# Minibinder edits against a Cytophagaceae LuxR family regulator

The target is a LuxR family transcriptional regulator from Cytophagaceae, possibly a single domain of it.

Target sequence: MKKSSQFSDFDFTSREIEILRLAKNAYSCKEIADLLFISELTVRKHRQNILLKIGCTGKKEFRKFLREIILPPP

Starting minibinder: PPEPGDDEIVSAAELRRRLAAAVDLVMRHYRVRSEELRRRLRRRERELVAATENLGLTGNQLRAVRVWFVEALGAEIERARRAAQ

This is the structural model for those sequences.
């Protein structure tokens, strides 16, 4: 996994930033889907792309990433 | 009801529905039980609706506003709980 606290190091799309912001506050994929008005499947697809970009191999690593990442202000 | 497209202007009625739904989801997520806090969050909703409903926001802009709003409400809830301790 790439070690970084800066979102700009990962080339995230705007949608990926939105999903990370909500995941950082512990919103579920279903809740994120409701908030963004897209399907839960689409949210899970975005999460998969995020995991690939950060190089995360497991749930524990992702939770650590979420705690440490500094996201742009909304 | 159909979702507005990213570049499509969101009607005032749809904007109101989506902001109300966001507040409901936030209050459920944080399990907000305080009637005072619930009323305060509903007031934030009314203020945001008043500030935005006539701006001609696109679907994409409304989505960004909703994400910001959800974060702001979460922060307000956390501050209220800290002040009560």
């Amino acid at each position: 996994m790439k070690k970084s606290s800066q979102f700009s190091d990962f080339d995230f799309t705007s949608r990926e930033i939105e999903i990370l912001r909500l995941a950082k506050n512990a919103y579920s994929c279903k809740e994120i889907a409701d908030l963004l008005f897209i399907s839960e499947l689409t949210v899970r697809k975005h999460r998969q792309n995020i995991l690939l970009k950060i190089g995360c191999t497991g749930k524990k690593e992702f939770r650590k990433f979420l705690r440490e990442i500094i996201l742009p202000p909304p | 009801p159909p979702e507005p497209g990213d570049d499509e202007i969101v009607s005032a009625a749809e904007l109101r529905r989506r902001l109300a739904a966001a507040v409901d989801l936030v209050m459920r997520h944080y399990r907000v039980r305080s009637e005072e806090l619930r009323r305060r969050l509903r007031r934030r909703e009314r203020e945001l609706v008043a500030a935005t409903e006539n701006l001609g926001l696109t679907g994409n802009q409304l989505r960004a506003v909703r994400v910001w709003f959800v974060e702001a409400l979460g922060a307000e809830i956390e501050r209220a709980r800290r002040a009560a301790q």

All structures and outcomes described here are computed predictions, and none has been tested experimentally.

## Trial 1: Glu14→Val + His29→Glu + Glu71→Asp

With Glu14→Val + His29→Glu + Glu71→Asp, the binder likely ranks below its parent, the starting design, which is kept. The variant cannot be placed reliably on the target, so only the old contacts are available to interpret.

In the binder's first helix, Glu14 has no lasting contact, whereas His29 hydrogen-bonds to the target's Glu31 and Asn25 backbone and rests against Ala26 and Tyr27. In the third helix, Glu71 forms a salt bridge with target Arg21. A glutamate at 29 would face another acid, Glu31, making repulsion a plausible cause, although the edits are not separated.

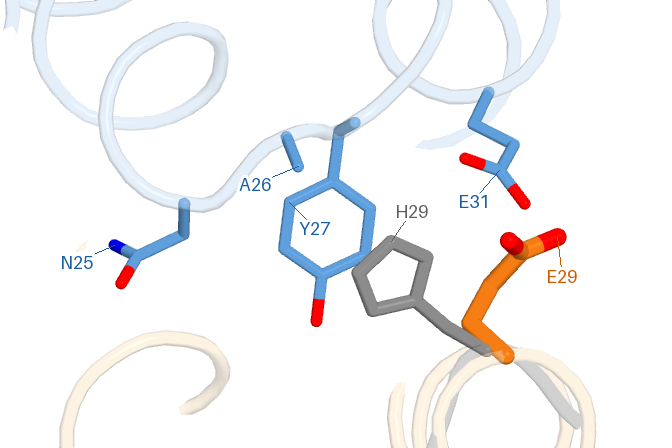
His29→Glu overlaid on the parent's pose near target Asn25, Ala26, Tyr27 and Glu31, with the old side chain gray, the new one orange and target residues blue. These views use one predicted model apiece and draw its polar contacts as dashes; a bond that most other predictions lack is treated as absent in the text.

## Trial 2: Leu25→Phe + Val70→Glu + Glu71→Asn

The predicted grip of the Leu25→Phe + Val70→Glu + Glu71→Asn variant on the target loosens, and the parent stays. Again no dependable pose emerges.

Binder Leu25, in the first helix, and Val70, in the third, both lie against target Tyr27 and Leu35, with Leu25 also touching Glu31. Phenylalanine may crowd this largely nonpolar patch, glutamate would bring a charge into it, and asparagine cannot keep the salt bridge to Arg21. Any of these could contribute.

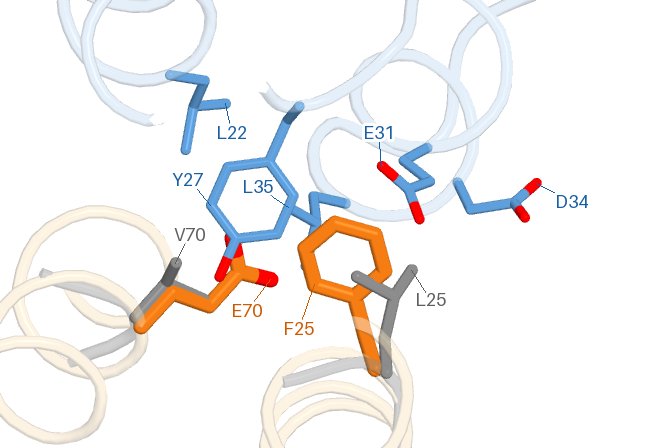
Leu25→Phe + Val70→Glu overlaid on the parent's pose, with target Leu22, Tyr27, Glu31, Asp34 and Leu35.

## Trial 3: Val70→Ala

For the binder carrying Val70→Ala, the predicted association with the target is strongly favored over the parent's. This variant becomes the parent.

Alanine keeps valine's contact with target Leu35 but no longer reaches Tyr27. Elsewhere, binder His29 settles against Glu31, and binder Arg66 gains a hydrogen bond to the backbone of target Asp34. Since this edit stands alone, the gain belongs to it. Removing the branched side chain may let the neighboring residues seat more closely.

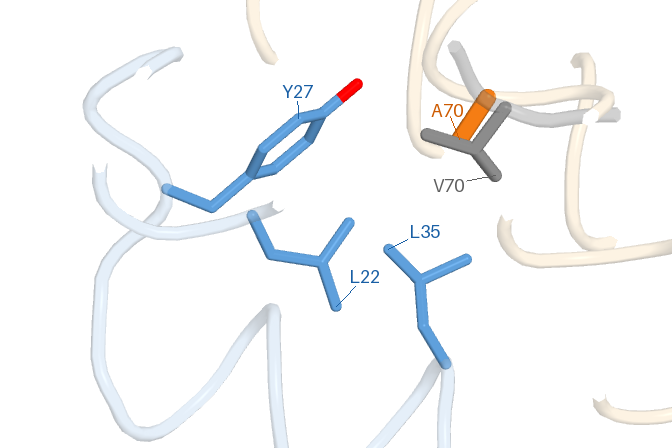
Val70→Ala beside target Leu22, Tyr27 and Leu35.

## Trial 4: Arg18→Leu + Glu71→Asp

For the Arg18→Leu + Glu71→Asp variant, the computed strength of binding grows, and both edits are carried forward.

Leucine at 18, in the binder's first helix, leans on target Phe37 just as arginine did. The shorter Asp71 gives up the salt bridge and only grazes target Arg21, Asn25 and Pro74. Binder Arg63 picks up a contact with Phe37. These changes do not clearly explain the gain, but they suggest that the bridge to Arg21 is not essential.

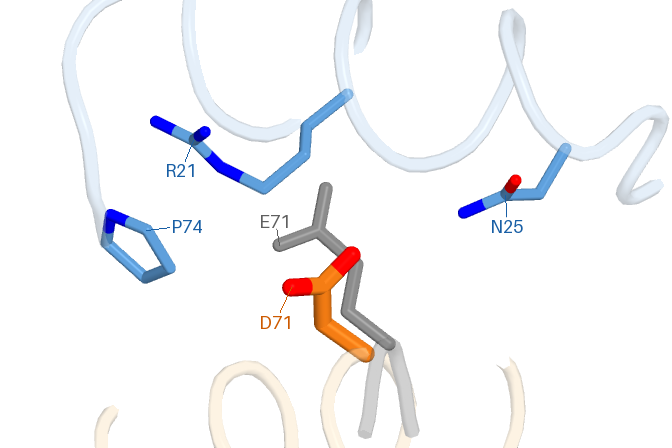
Glu71→Asp with target Arg21, Asn25 and Pro74.

## Trial 5: Asn60→Asp + Arg66→Ile + Asp71→Glu

For Asn60→Asp + Arg66→Ile + Asp71→Glu, the model expects binding to rise. The variant takes over as parent.

All the edits lie in the binder's third helix. Asn60 had no stable partner, while Asp60 pairs with target Arg15. Arg66 held target Asp34 through a salt bridge and a backbone hydrogen bond and touched Phe37; isoleucine trades the polar links for nonpolar contact with Leu35 and Phe37. Glu71 restores the bridge to Arg21.

Beyond the edited sites, binder Asp6 pairs with Arg15, Val67 meets target Glu18 and Arg21, and Ala70 loses touch with Leu35. Acids facing arginines and a hydrophobic side chain facing a hydrophobic patch all make chemical sense, but no single edit can be credited.

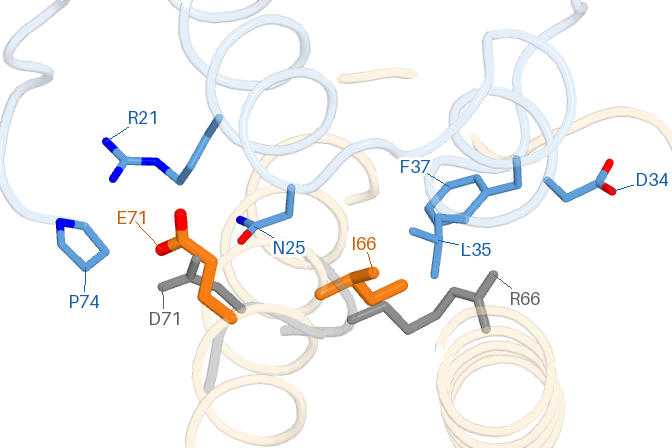
Arg66→Ile + Asp71→Glu among target Arg21, Asn25, Asp34, Leu35, Phe37 and Pro74.

## Trial 6: His29→Phe + Arg63→Leu + Glu71→Asn

With His29→Phe + Arg63→Leu + Glu71→Asn, the predicted affinity for the target falls sharply. The parent is retained, and the variant's pose is too uncertain to read.

In the parent's third helix, Arg63 lies against target Leu36 and Phe37 and hydrogen-bonds to the Leu36 backbone, despite the like charge of target Arg15 nearby. Leucine cannot make that bond, phenylalanine cannot make those of His29, and Asn71 lacks the charge that pairs with Arg21. Losing these polar anchors together may explain the drop.

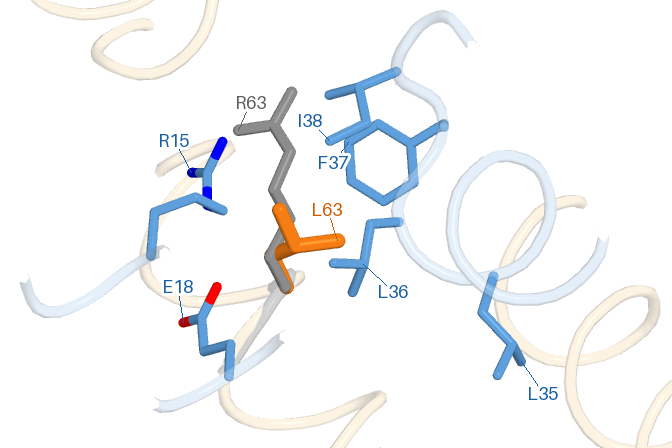
Arg63→Leu overlaid on the parent's pose, with target Arg15, Glu18, Leu35, Leu36, Phe37 and Ile38.

## Trial 7: Leu25→Val + His29→Tyr + Arg63→Tyr

With Leu25→Val + His29→Tyr + Arg63→Tyr, the binder likely ranks far below the parent, so the edits are dropped. The model finds no convincing placement for it.

Binder Leu25 spans target Tyr27, Glu31, Asp34 and Leu35 in the parent, a surface that valine may be too short to cover. Tyrosine can hydrogen-bond, but its rigid ring would put the donor in a different place from that of His29 or Arg63. Which edit matters most is unresolved.

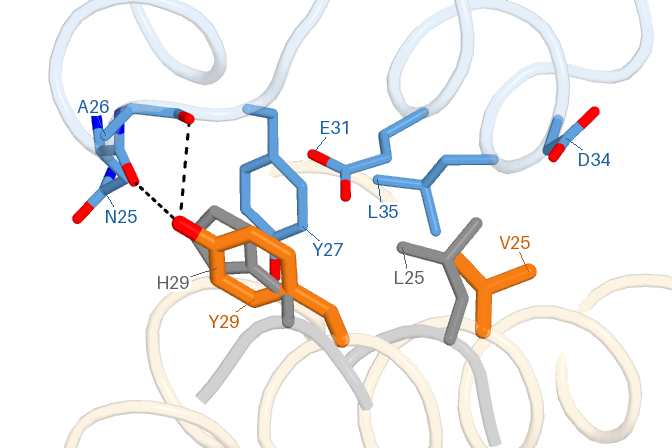
His29→Tyr + Leu25→Val with target Asn25, Ala26, Tyr27, Glu31, Asp34 and Leu35.

## Trial 8: His29→Trp

The modelled grip of the His29→Trp variant on the target loosens, and histidine stays.

Tryptophan preserves the contacts with target Ala26, Tyr27 and Glu31, including the hydrogen bond to Glu31. What disappears is the bond to the Asn25 backbone. Histidine's compact ring has two nitrogens, whereas the larger indole has one, so histidine probably suits this site because it can engage both partners.

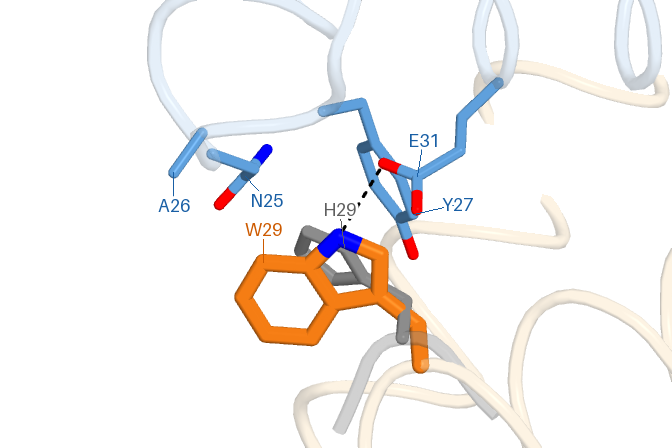
His29→Trp with target Asn25, Ala26, Tyr27 and Glu31.

## Trial 9: Arg63→Leu + Ile66→Met + Glu71→Asp

For the binder carrying Arg63→Leu + Ile66→Met + Glu71→Asp, the predicted association is heavily disfavored relative to the parent, which remains in place.

The binder shifts on the target. Leu63 touches Leu36 but loses Phe37 and the backbone hydrogen bond, Met66 keeps Phe37 but loses Leu35, and Asp71 swaps the Arg21 bridge for a hydrogen bond to Asn25. In the binder's N-terminal loop, Glu3 and Pro4 leave Phe37 and Asp6 leaves Arg15. Asp71 was part of an improvement in trial 4, so the loss may stem from the other edits or from the combination.

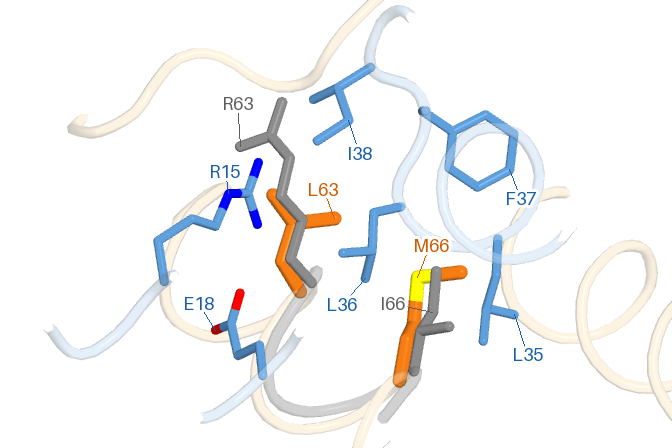
Arg63→Leu + Ile66→Met with target Arg15, Glu18, Leu35, Leu36, Phe37 and Ile38.

## Trial 10: Pro4→Asp + Arg63→Val

For the Pro4→Asp + Arg63→Val variant, the computed strength of binding persists at about the same level. The parent is unchanged.

Binder residue 4 trades contact with target Phe37 for a salt bridge to Arg15, while binder Asp6 and Asp60 lose their bridges to that arginine and Glu3 leaves Phe37. Val63 touches only Leu36, giving up the backbone hydrogen bond but also removing a positive charge near Arg15. Gains and losses may cancel. Evidently a nonpolar residue at 63 can be tolerated in some settings.

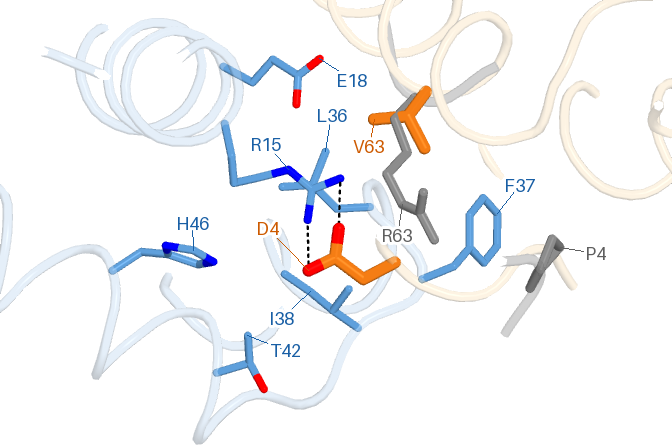
Arg63→Val + Pro4→Asp with target Arg15, Glu18, Leu36, Phe37, Ile38, Thr42 and His46.

## Trial 11: Ala22→Arg + Arg63→Glu + Glu71→Gln

For Ala22→Arg + Arg63→Glu + Glu71→Gln, the model expects binding to fall steeply, and none of the edits is kept. No trustworthy pose is available.

Ala22, in the binder's first helix, just brushes target Leu35, and arginine would bring bulk and charge to that nonpolar spot. Glu63 might attract target Arg15 but could not donate a hydrogen bond to the Leu36 backbone. Gln71 removes the charge opposite Arg21. Each explanation is tentative.

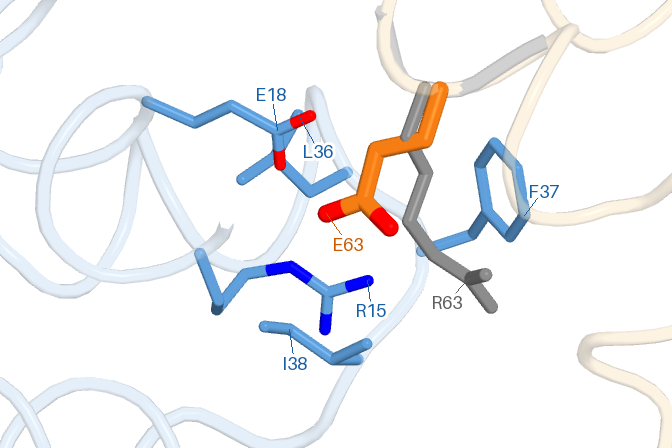
Arg63→Glu overlaid on the parent's pose, with target Arg15, Glu18, Leu36, Phe37 and Ile38.

## Trial 12: Arg63→Asn

With Arg63→Asn, the predicted affinity stays about where it was, and the parent keeps its arginine.

Asparagine retains the hydrogen bond to the target's Leu36 backbone and the contacts with Leu36 and Phe37. It also replaces the like-charge encounter with Arg15 by a hydrogen bond, though binder Asp6 loses its bridge to Arg15, perhaps offsetting that benefit. Position 63 does not appear to need a positive charge.

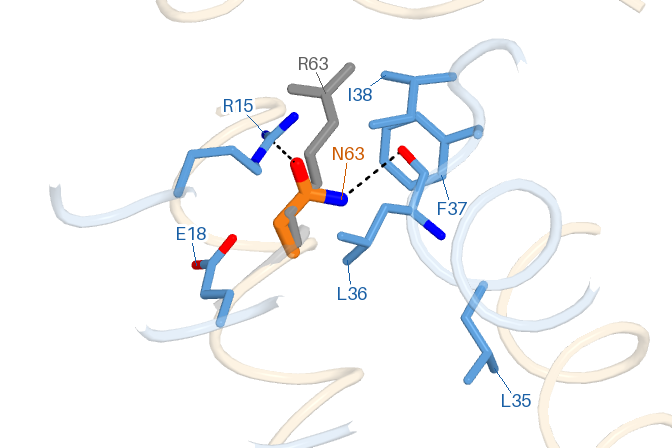
Arg63→Asn with target Arg15, Glu18, Leu35, Leu36, Phe37 and Ile38.

## Trial 13: Leu18→Ile

With Leu18→Ile, the binder likely ranks alongside the parent, and the edit is not adopted.

Both isomers rest against target Phe37, and binder Arg63 adds a contact with Ile38 to no clear effect. The Phe37 ring seems indifferent to where this side chain branches.

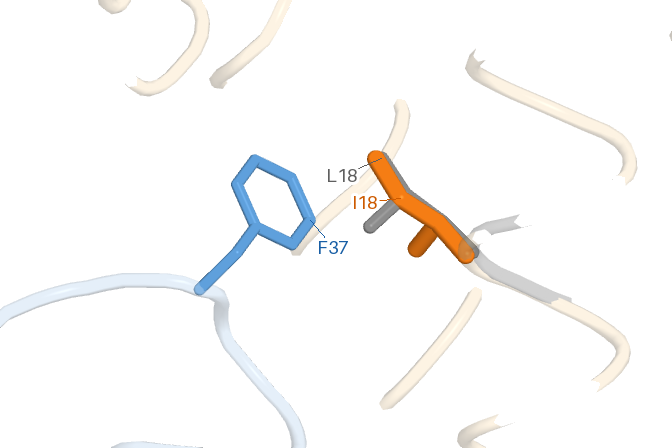
Leu18→Ile next to target Phe37.

## Trial 14: Glu3→Gln

The predicted grip of the Glu3→Gln variant neither tightens nor loosens appreciably, so the parent stands.

In the binder's N-terminal loop, glutamine lies against target Phe37 as glutamate does. The side chains are similar in shape, and Glu3 makes no salt bridge to the target in this parent, which probably explains why its charge is dispensable here.

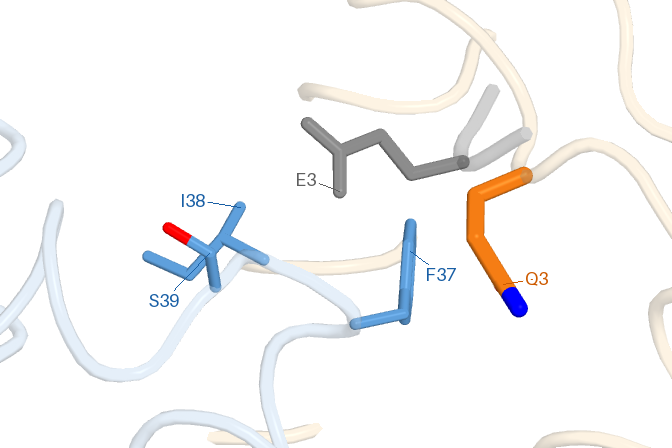
Glu3→Gln near target Phe37, Ile38 and Ser39.

## Trial 15: Leu18→Arg

For the binder carrying Leu18→Arg, the predicted association is favored over the parent's. This return to the starting residue is carried forward.

Arginine touches target Phe37 as leucine did, and the differences appear elsewhere. Binder Glu3 and Pro4 leave Phe37, and Glu3 instead forms a salt bridge with target Arg15 and a hydrogen bond with His46. Binder Leu25 loses contact with Asp34. The gain may therefore be indirect, through a repositioned loop. It also cautions against crediting Leu18 for the result of trial 4, although the background has since changed.

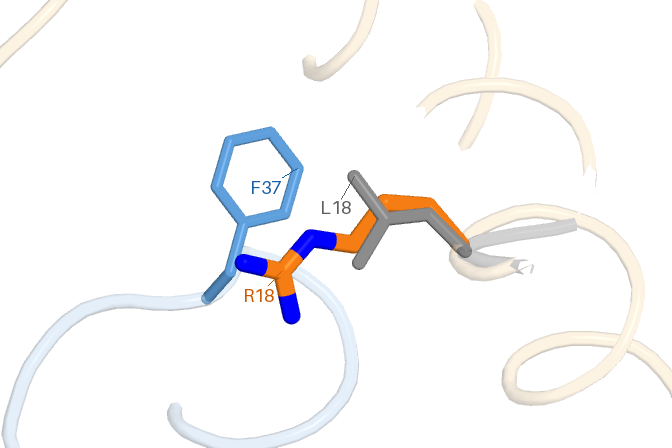
Leu18→Arg next to target Phe37.

## Trial 16: Leu25→Ile + Tyr30→Arg + Val67→Thr

For the Leu25→Ile + Tyr30→Arg + Val67→Thr variant, the modelled strength of binding is roughly maintained. The parent carries on without these edits.

Ile25 keeps target Leu35 and gains Asp34 but loses Tyr27 and Glu31. Binder Tyr30, in the first helix, only skims Asn25 and Tyr27, whereas arginine hydrogen-bonds to Asn25. Thr67, close to valine in shape, keeps Glu18 and Arg21 and adds Leu22. The new contacts may compensate for those lost at 25.

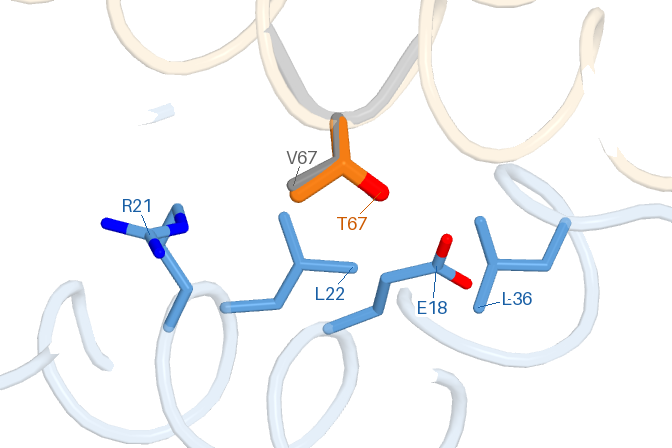
Val67→Thr with target Glu18, Arg21, Leu22 and Leu36.

## Trial 17: Arg63→Lys + Glu71→Arg

For Arg63→Lys + Glu71→Arg, the model expects binding to hold near the parent's level, and the parent is kept.

Lys63 touches target Arg15, Leu36 and Phe37, keeping the like-charge encounter but losing the backbone hydrogen bond. Arg71 still lies along target Arg21 and replaces the salt bridge with hydrogen bonds to the Arg21 backbone and to Asn25. A long side chain that finds other polar partners may be why this charge reversal is tolerated.

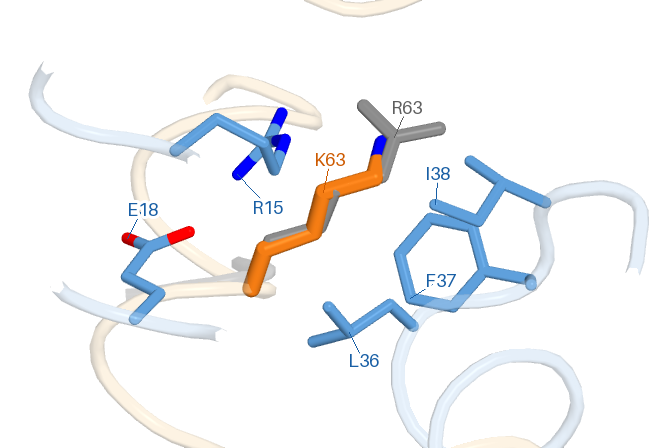
Arg63→Lys with target Arg15, Glu18, Leu36, Phe37 and Ile38.

## The resulting design

The best design is the variant from trial 15, which is predicted to bind far better than the start and has a confidently modelled interface. Its net edits are Asn60→Asp + Arg66→Ile + Val70→Ala.

Final sequence: PPEPGDDEIVSAAELRRRLAAAVDLVMRHYRVRSEELRRRLRRRERELVAATENLGLTGDQLRAVIVWFAEALGAEIERARRAAQ

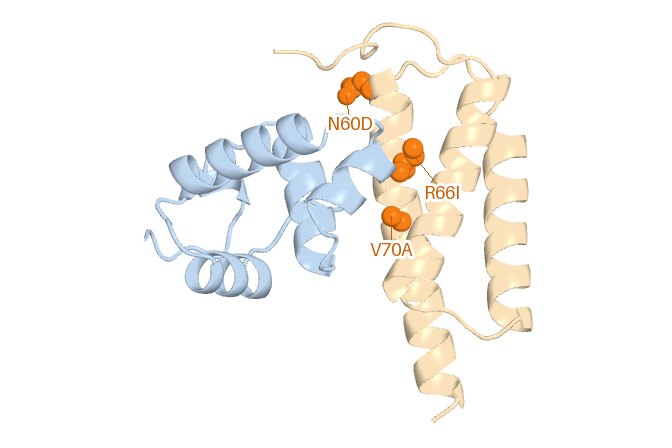
The final complex, with the target pale blue, the binder pale orange and side chains that differ from the start as orange spheres.

## What this target wants from a binder

The predictions favor nonpolar contact with target Tyr27, Leu35, Leu36 and Phe37. Binder Leu25 covers Tyr27 and Leu35, Ile66 spans Leu35 and Phe37, and Leu62 and Arg18 also meet Phe37, with arginine preferred to leucine at 18 in the later background. Position 70 does best small: alanine gives the largest gain traceable to one edit.

Around that patch, the predictions favor histidine at 29, bonding to target Glu31 and the Asn25 backbone, and acids at binder positions 3, 6 and 60 facing target Arg15. Position 63 works with arginine or asparagine, each bonding to the Leu36 backbone, and tolerates valine or lysine alongside other edits. Binder Val67 and Glu71 lie along target Arg21, where the salt bridge is replaceable, and Trp68 meets target Pro74.

The clearest things to avoid are replacing His29, since every variant that does so is predicted to bind worse, and returning to valine at 70. Phenylalanine or valine at 25, arginine at 22, glutamate at 70, methionine at 66, leucine, tyrosine or glutamate at 63, and asparagine or glutamine at 71 appear only in unfavorable combinations, so they warrant caution without being individually ruled out.